The binder covers a surface on a bacterial Immunity protein 45 domain-containing protein where strands, loops and a stretch of helix bring leucines, valines and aromatic residues together with charged side chains. The binder is a 115-residue nanobody, numbered sequentially rather than by an antibody scheme. No design here has been made or tested; structures and binding effects alike are computed.

Target sequence: MKKLLDYHGDLKRGMVLRLPGAYPHEEYVDLMLVELPGGDRRFGLLVATGHKAGLVLVKLPQEAELAGASGISREWVVDNWNRWIYETCRAEEVYLIENYSVPQPVKAT

Starting nanobody: QLQLVESGGGLVQAGGSMRLSCAASRNTHSKEVGWHRQAPGKQRELVAKIHLDDTDYADSVKGRFTISRDNTKNTVYLQMNSLKVEDTAVYYCAALVILSDPTYWGQGTQVTVSS

Modelled complex:
């Protein structure tokens, strides 16, 4: 897991942005980059963890999209973090998870 | 800091229509924007709210009021049709920061429905 500011590639579907939560809620909130069905916006940020999990927080504008619908510009996300995505933290406080790990299944006993 | 400015209120006869506007100083794409109203001697109540394309309405206004958003103007609208005297109130625009719960409020606009 590395800081978003230290990541130099493009943002792809399934990558996760981890950011500090706000009291009294969870310590961290994860936002997953997802493709959206229908409409003119191809990408959104889904709340993956915490008290708002399952909500699409925001649909990203076409100006954030990379050519050929390959993903989202990381520079756009950094430059527009507070205005477009979330004002309660700065982009410097955001971490990137390129491959989201899942727990192994627990055998029924 | 997000600022919200309501406009479009005034005097209207019962059965008439009116459109309120809430102009935001910044985009509200990641916020829940709503209209609340407060009649004299009553508590402030939610009238309608919008987040993305999802809308919700108080039962007292369903079928008469429509909330909508113009993303190019950072503006949220409340179209009020078939107005009743009991719709008389100060109408406030509010924006909720979804993940952390701060709410920004406008100053309000008066709507008066005369019989």
């Amino acid at each position: 897991m590395k800081k978003l500011l230290d990541y130099h590639g493009d943002l792809k579907r399934g990558m996760v942005l981890r950011l500090p939560g706000a009291y009294p809620h969870e310590e961290y909130v994860d936002l997953m980059l997802v493709e959206l069905p229908g409409g003119d916006r191809r990408f959104g940020l889904l709340v993956a963890t915490g008290h708002k999990a399952g909500l699409v927080l925001v649909k990203l504008p076409q100006e954030a999209e990379l050519a050929g619908a390959s993903g989202i510009s990381r520079e756009w996300v950094v430059d527009n973090w507070n205005r477009w995505i979330y004002e309660t933290c700065r982009a410097e406080e955001v971490y990137l998870i390129e491959n989201y790990s899942v727990p192994q299944p627990v055998k029924a006993t | 800091q997000l600022q919200l400015v309501e406009s479009g209120g005034g005097l209207v006869q019962a059965g008439g229509s009116m459109r309120l506007s809430c102009a935001a100083s910044r985009n509200t794409h990641s916020k829940e924007v709503g209209w609340h109203r407060q009649a004299p001697g009553k508590q402030r109540e939610l009238v309608a709210k919008i987040h993305l394309d999802d809308t919700d309405y108080a039962d007292s206004v369903k079928g008469r009021f429509t909330i909508s958003r113009d993303n190019t103007k950072n503006t949220v609208y409340l179209q009020m049709n078939s107005l009743k005297v009991e719709d008389t109130a100060v109408y406030y625009c509010a924006a909720l920061v979804i993940l952390s719960d701060p709410t920004y409020w406008g100053q309000g606009t008066q709507v008066t429905v005369s019989s």

Each mutant is built on and compared with the reference, meaning the best design so far.

The first mutant combines H51Y in CDR2 with I98V in CDR3. Binder H51 lies against target L55 and L57 and hydrogen-bonds to the L57 backbone, while I98 touches both leucines and target K52. This variant is predicted to lose much of its affinity. It has no reliable pose, so crowding by tyrosine and reduced packing by valine are only possibilities.

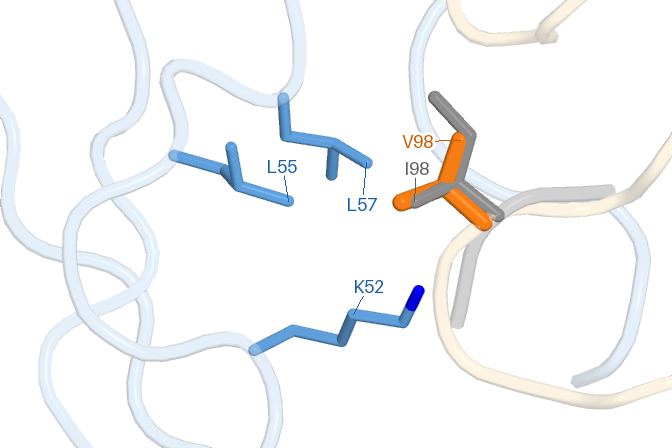
I98V beside target K52, L55 and L57, with the old side chain gray, the new one orange and target residues blue. Here and below, any dashes link polar atoms that lie close in one sampled model; a bond that most other predictions lack is treated as absent in the text.

H29F and S30I alter CDR1. Binder H29 rests on target W84; S30 touches target L57, V58 and I85 and hydrogen-bonds to the backbone of W84 and I85. With both in place, the nanobody is expected to bind far more loosely. Its placement is uncertain, but isoleucine cannot make serine's side-chain hydrogen bonds, which may matter.

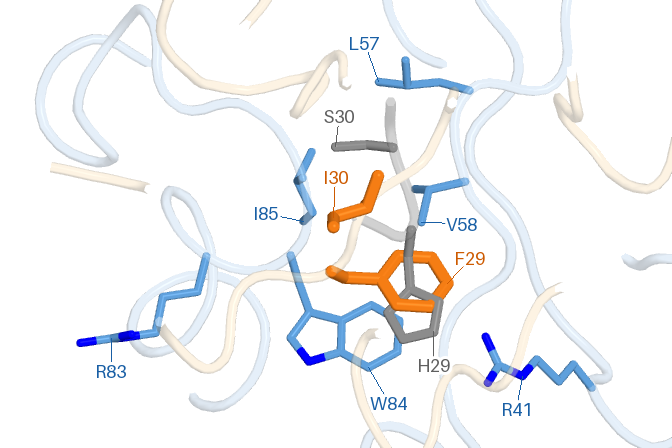
H29F and S30I, overlaid on the reference pose, near target L57, W84 and I85.

H51M and L52E replace the histidine bonded to the target L57 backbone and a leucine that meets target V56, V58 and K59. The reference is predicted to remain much the better binder. No dependable pose emerges; putting a carboxylate against two valines may be costly.

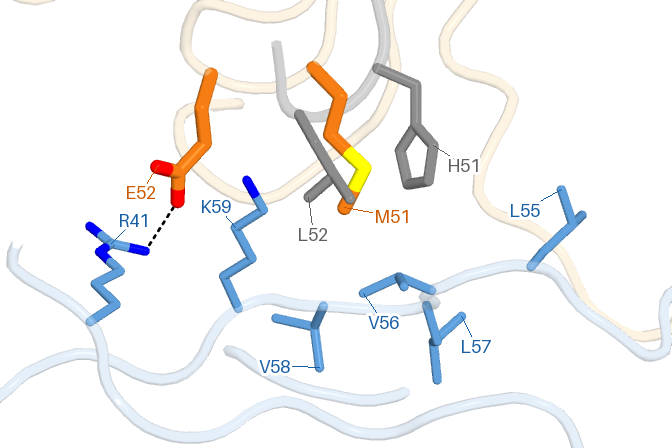
H51M and L52E along target L55 to K59.

S30F and I98E replace the serine bonded to the target's helix backbone and the isoleucine on target K52, L55 and L57. Together they sharply decrease predicted affinity. The binding geometry is unresolved, though a ring in a small space and a charge among leucines are both plausible liabilities.

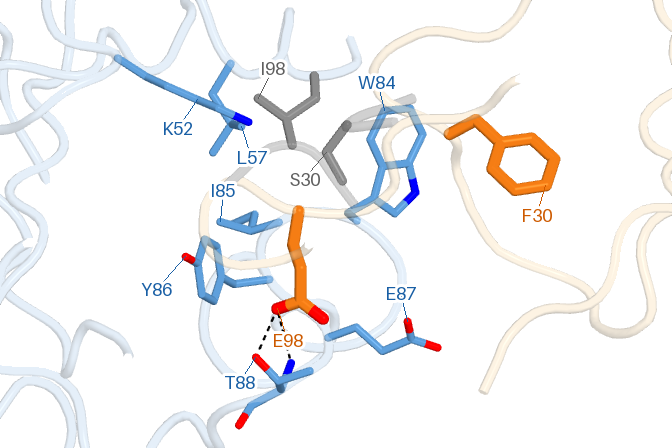
I98E and S30F with target K52, L57, W84 and I85.

R26E, N27W, I98E and Y104N come together. Binder R26 has no stable partner, N27 touches target W84 and bonds to the R83 backbone, I98 covers the target leucines, and Y104 hydrogen-bonds to target E87. The computed call is greatly weakened binding relative to the reference. Without a trustworthy pose, the loss cannot be assigned to any one mutation.

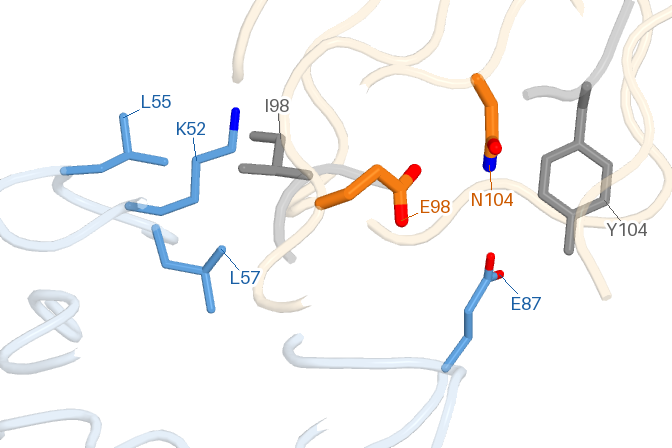
I98E and Y104N near target K52, L55, L57 and E87.

H29N and K31A remove a ring that lies on target W84 and a lysine that forms a salt bridge with target E87. For predicted binding, the pair is highly detrimental. The mutant cannot be placed with confidence; losing the charge pair with nothing to replace it may contribute.

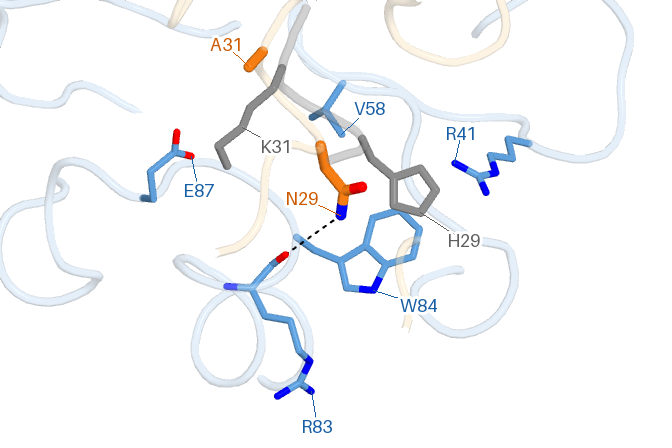
H29N and K31A beside target W84 and E87.

T28I, K31M, L96E and S100D span two loops. Binder T28 and L96 make no lasting contact, K31 pairs with target E87, and S100 touches target Y86 and hydrogen-bonds to T88. The variant suffers a large loss of predicted affinity. No reliable contacts are available to separate the four effects.

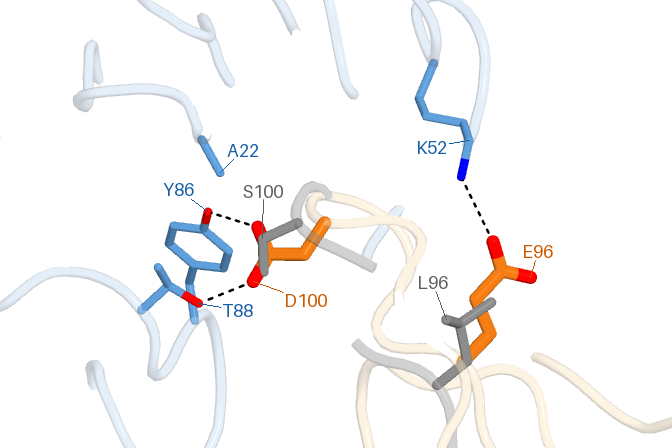
S100D and L96E with target A22, K52, Y86 and T88.

D53Y replaces the salt-bridge partner of target K59, and L99V shortens a leucine nestled among target V29, V47, K52, L57 and Y86. Once both are made, the nanobody is modelled as binding much more loosely. The pose is uncertain, but valine may be too short for this largely hydrophobic pocket.

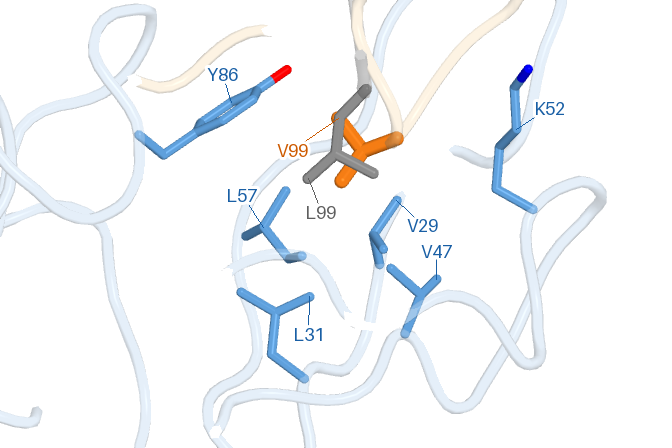
L99V among target V29, V47, L57 and Y86.

K31N, D53K, V97A and Y104R change three residues that contact target E87, along with the aspartate paired with target K59. The reference is expected to be the better binder by far. No convincing complex results, although repulsion between the new lysine and target K59 is one candidate cause.

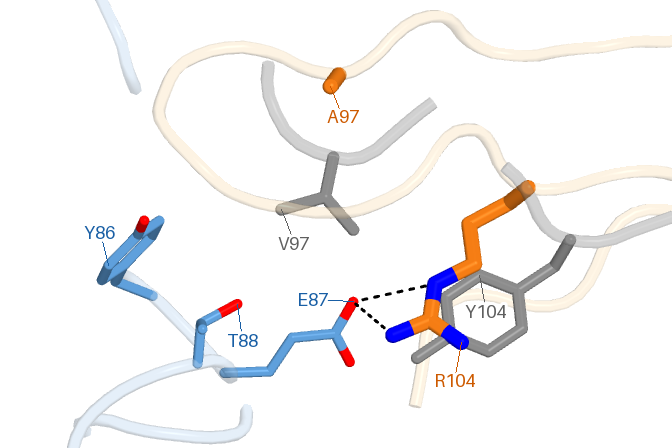
V97A and Y104R beside target Y86, E87 and T88.

H51Y and S100D replace the binder's hydrogen-bond partners for the target L57 backbone and target T88, respectively. The change greatly decreases computed affinity and leaves the pose undetermined. Both mutants containing H51Y fare badly, which casts suspicion on the tyrosine without isolating it.

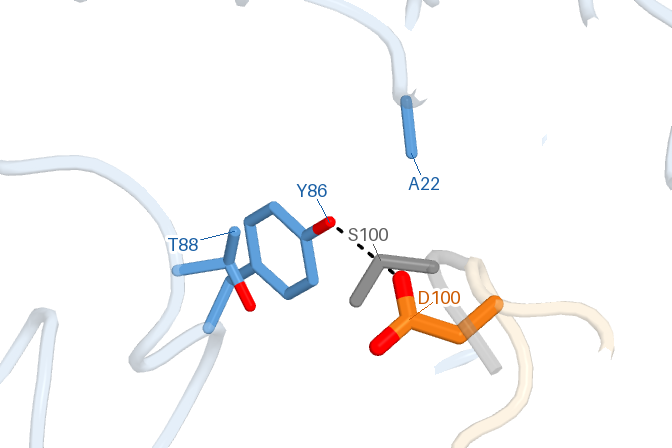
S100D near target A22, Y86 and T88.

D101Q and P102R are neighbours in CDR3. Binder D101 hydrogen-bonds to target H25, while P102 has no regular contact. Binding is predicted to improve, and this mutant becomes the reference. Q101 only brushes target H25, H51 and K52, R102 finds no steady partner, and binder S100 loses its hydrogen bond to target T88. These contacts do not explain the gain.

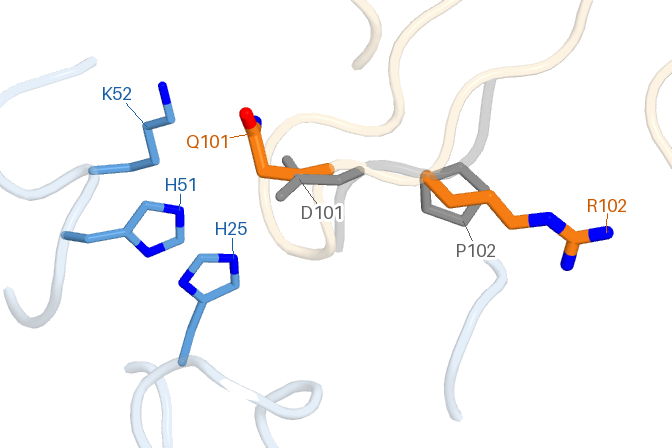
D101Q and P102R with target H25, H51 and K52.

H29S and K31F replace the histidine on target W84 and the lysine paired with target E87. As far as modelled binding goes, they are detrimental. S29 still meets W84, but F31 hardly reaches E87, and binder N27 loses its bond to the target R83 backbone. The missing polar interactions probably contribute.

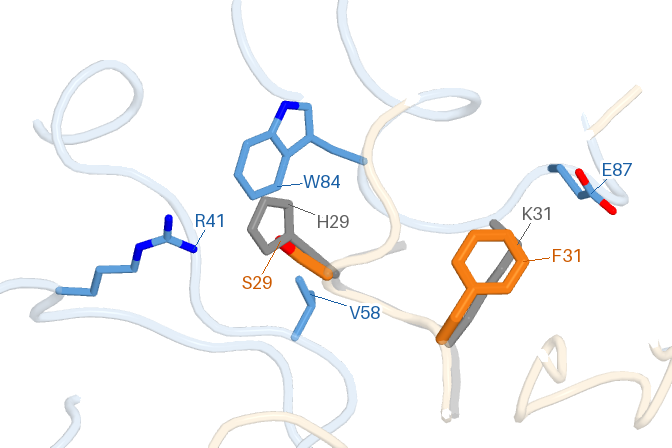
H29S and K31F near target W84 and E87.

H29I and S30E change that same histidine and the serine bonded to the backbone of target W84 and I85. This variant is predicted to lose affinity. I29 keeps the contact with W84, whereas E30 lies against W84 and I85 without the hydrogen bonds and sits close to target E87. Lost bonds and repulsion between the glutamates are the likely costs.

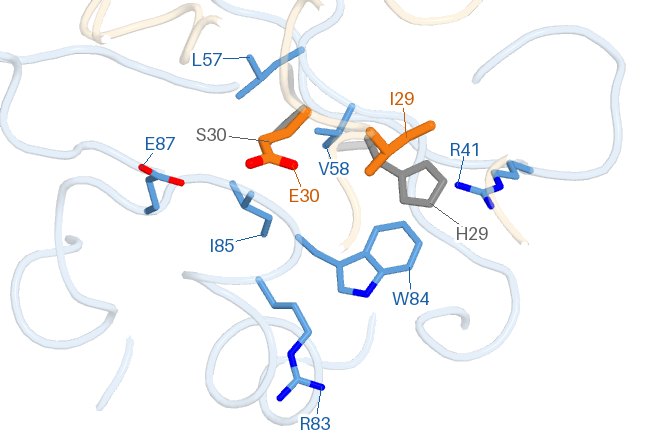
S30E and H29I beside target W84, I85 and E87.

T28F and S100D replace a threonine with no stable contact and a serine that now only grazes target A22, H25, Y86 and T88. With these in place, the nanobody is expected to bind more tightly, and both are carried forward. D100 hydrogen-bonds to target Y86 and T88, binder L99 gains contact with target L31, and F28 has no consistent partner. A carboxylate suits the two target hydroxyls and may explain the gain. The earlier losses with S100D may therefore reflect its companion mutations or the different CDR3 background.

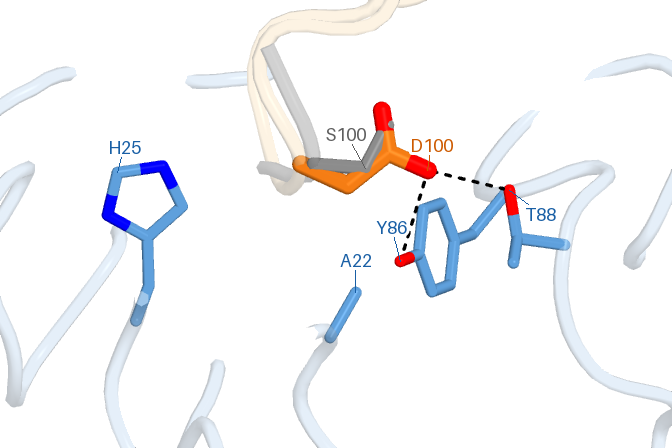
S100D among target A22, H25, Y86 and T88.

N27R and L52I replace an asparagine that skims target R83 and a leucine on target V56 and K59. The reference is predicted to stay the better binder. I52 keeps the same partners, while R27 brings a positive charge close to R83, making repulsion the more evident explanation.

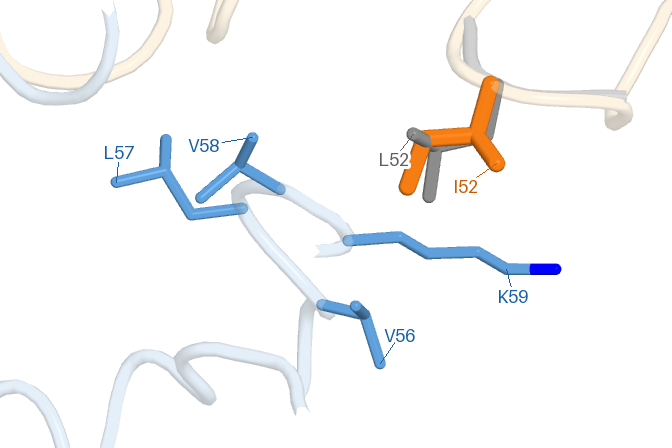
L52I beside target V56 and K59.

K31Y, V33R, Q101D and T103Y arrive together. Binder K31 pairs with target E87, Q101 now rests on target H25, and V33 and T103 have no persistent contacts. The set increases predicted affinity and becomes the reference. Y31 hydrogen-bonds to E87, which a phenylalanine side chain cannot do. The restored D101 touches H25, hydrogen-bonds to target H51 and forms a salt bridge with target K52.

Binder R33 and Y103 find no steady partners, but F28 settles onto target N82, R83 and I85. The new interactions plausibly outweigh the losses, which include the bridge from binder D53 to target K59, though no single mutation can take the credit.

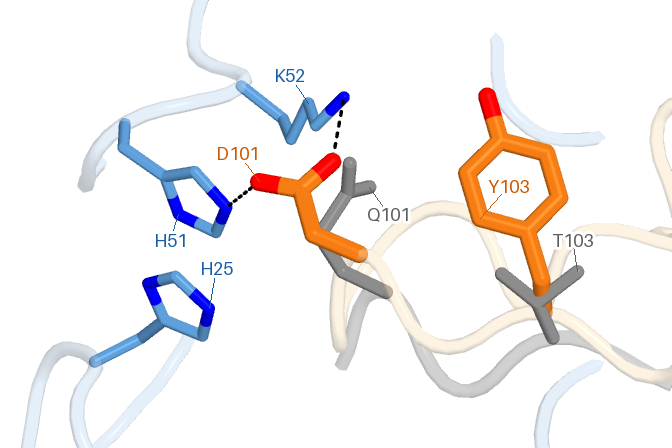
Q101D and T103Y with target H25, H51 and K52.

L52H and D100T replace the leucine on target V56 and K59 and the aspartate bonded to target Y86, T88 and, through the backbone, H25. The computed call is much weaker binding than the reference. H52 adds a bond to the V56 backbone, but T100 merely rests on target A22 and Y86, and binder R102 loses a salt bridge it has by now formed with target E87. Disruption of this CDR3 network is the likely cause.

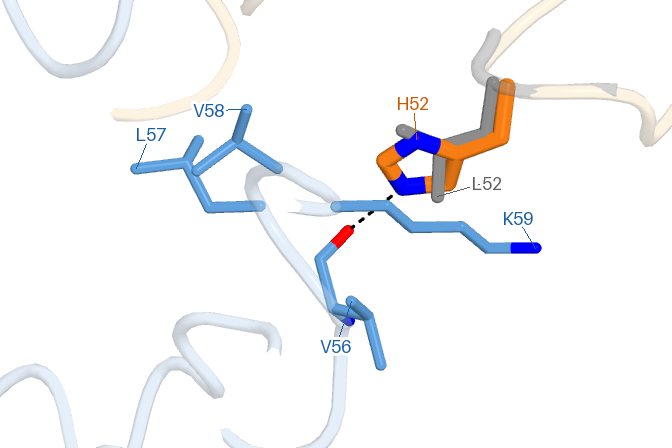
L52H along target V56 to K59.

F28T, H29N, R33V and D100S are combined. Binder F28 spreads over target N82, R83 and I85 to E87, H29 contacts target R83 and W84, R33 has no fixed partner, and D100 bonds to target H25, Y86 and T88. For predicted binding, the combination is strongly detrimental. T28 and V33 lack stable contacts, N29 retains only W84, and S100 makes only glancing contact. Losing both aromatic packing and hydrogen bonds probably accounts for much of the drop.

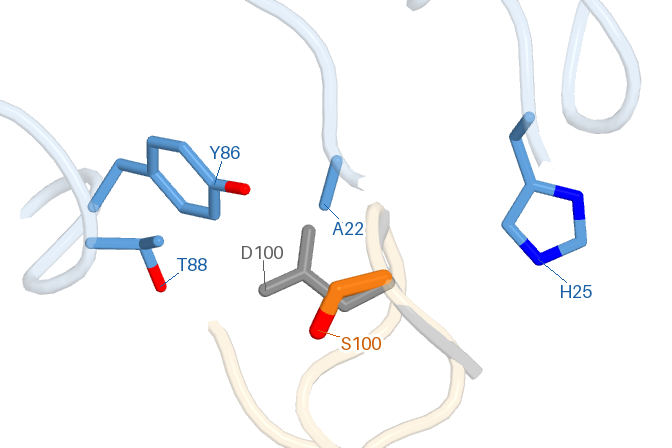
D100S near target A22, H25, Y86 and T88.

D100F and R102L replace the aspartate bonded to target Y86 and T88 and an arginine that pairs with target E87 and also bonds to T88. The variant is predicted to lose a great deal of affinity. F100 lies against target G21, A22, H25, Y86 and T88 and keeps the backbone bond to H25, while L102 has no lasting contact. Broader packing apparently cannot replace the polar interactions here.

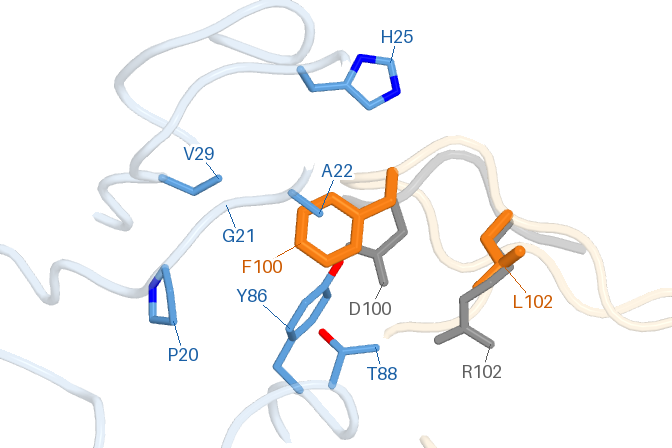
D100F and R102L with target G21, A22, H25, Y86 and T88.

The best design overall carries T28F, K31Y, V33R, S100D, P102R and T103Y, with position 101 back at its original aspartate. It is predicted to bind far better than the starting nanobody, and its interface is modelled with confidence.

Final sequence: QLQLVESGGGLVQAGGSMRLSCAASRNFHSYERGWHRQAPGKQRELVAKIHLDDTDYADSVKGRFTISRDNTKNTVYLQMNSLKVEDTAVYYCAALVILDDRYYWGQGTQVTVSS

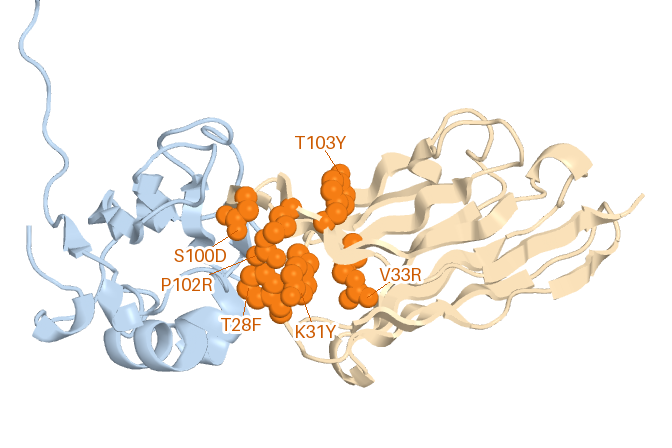
The final complex, with the target pale blue, the binder pale orange and side chains that differ from the start as orange spheres.

The predictions favor a binder with a hydrophobic centre and a closely matched polar rim. At the centre, binder I98 and L99 cover target V29, V47, L55, L57 and Y86, while binder H51 bonds to the target L57 backbone and L52 rests on target V56. Every mutant altering these positions is predicted to bind worse, although each also carries other mutations.

Along the target helix, the favored arrangement is an aromatic ring at binder position 28, histidine at 29 and a small hydrogen-bonding serine at 30. In CDR3, it is aspartate at 100 for target Y86 and T88, aspartate at 101 for target H51 and K52, and arginine at 102 for target E87 and T88. Binder R26, Y31 and Y104 also engage E87, so that glutamate appears to want cations and hydrogen-bond donors around it.

The predictions argue against bulk or negative charge at binder position 30, positive charge at 27 beside target R83, and shorter or acidic side chains in the hydrophobic centre. They also disfavor trading the charged residues at 100 and 102 for hydrophobic ones, even when a larger side chain touches more of the target.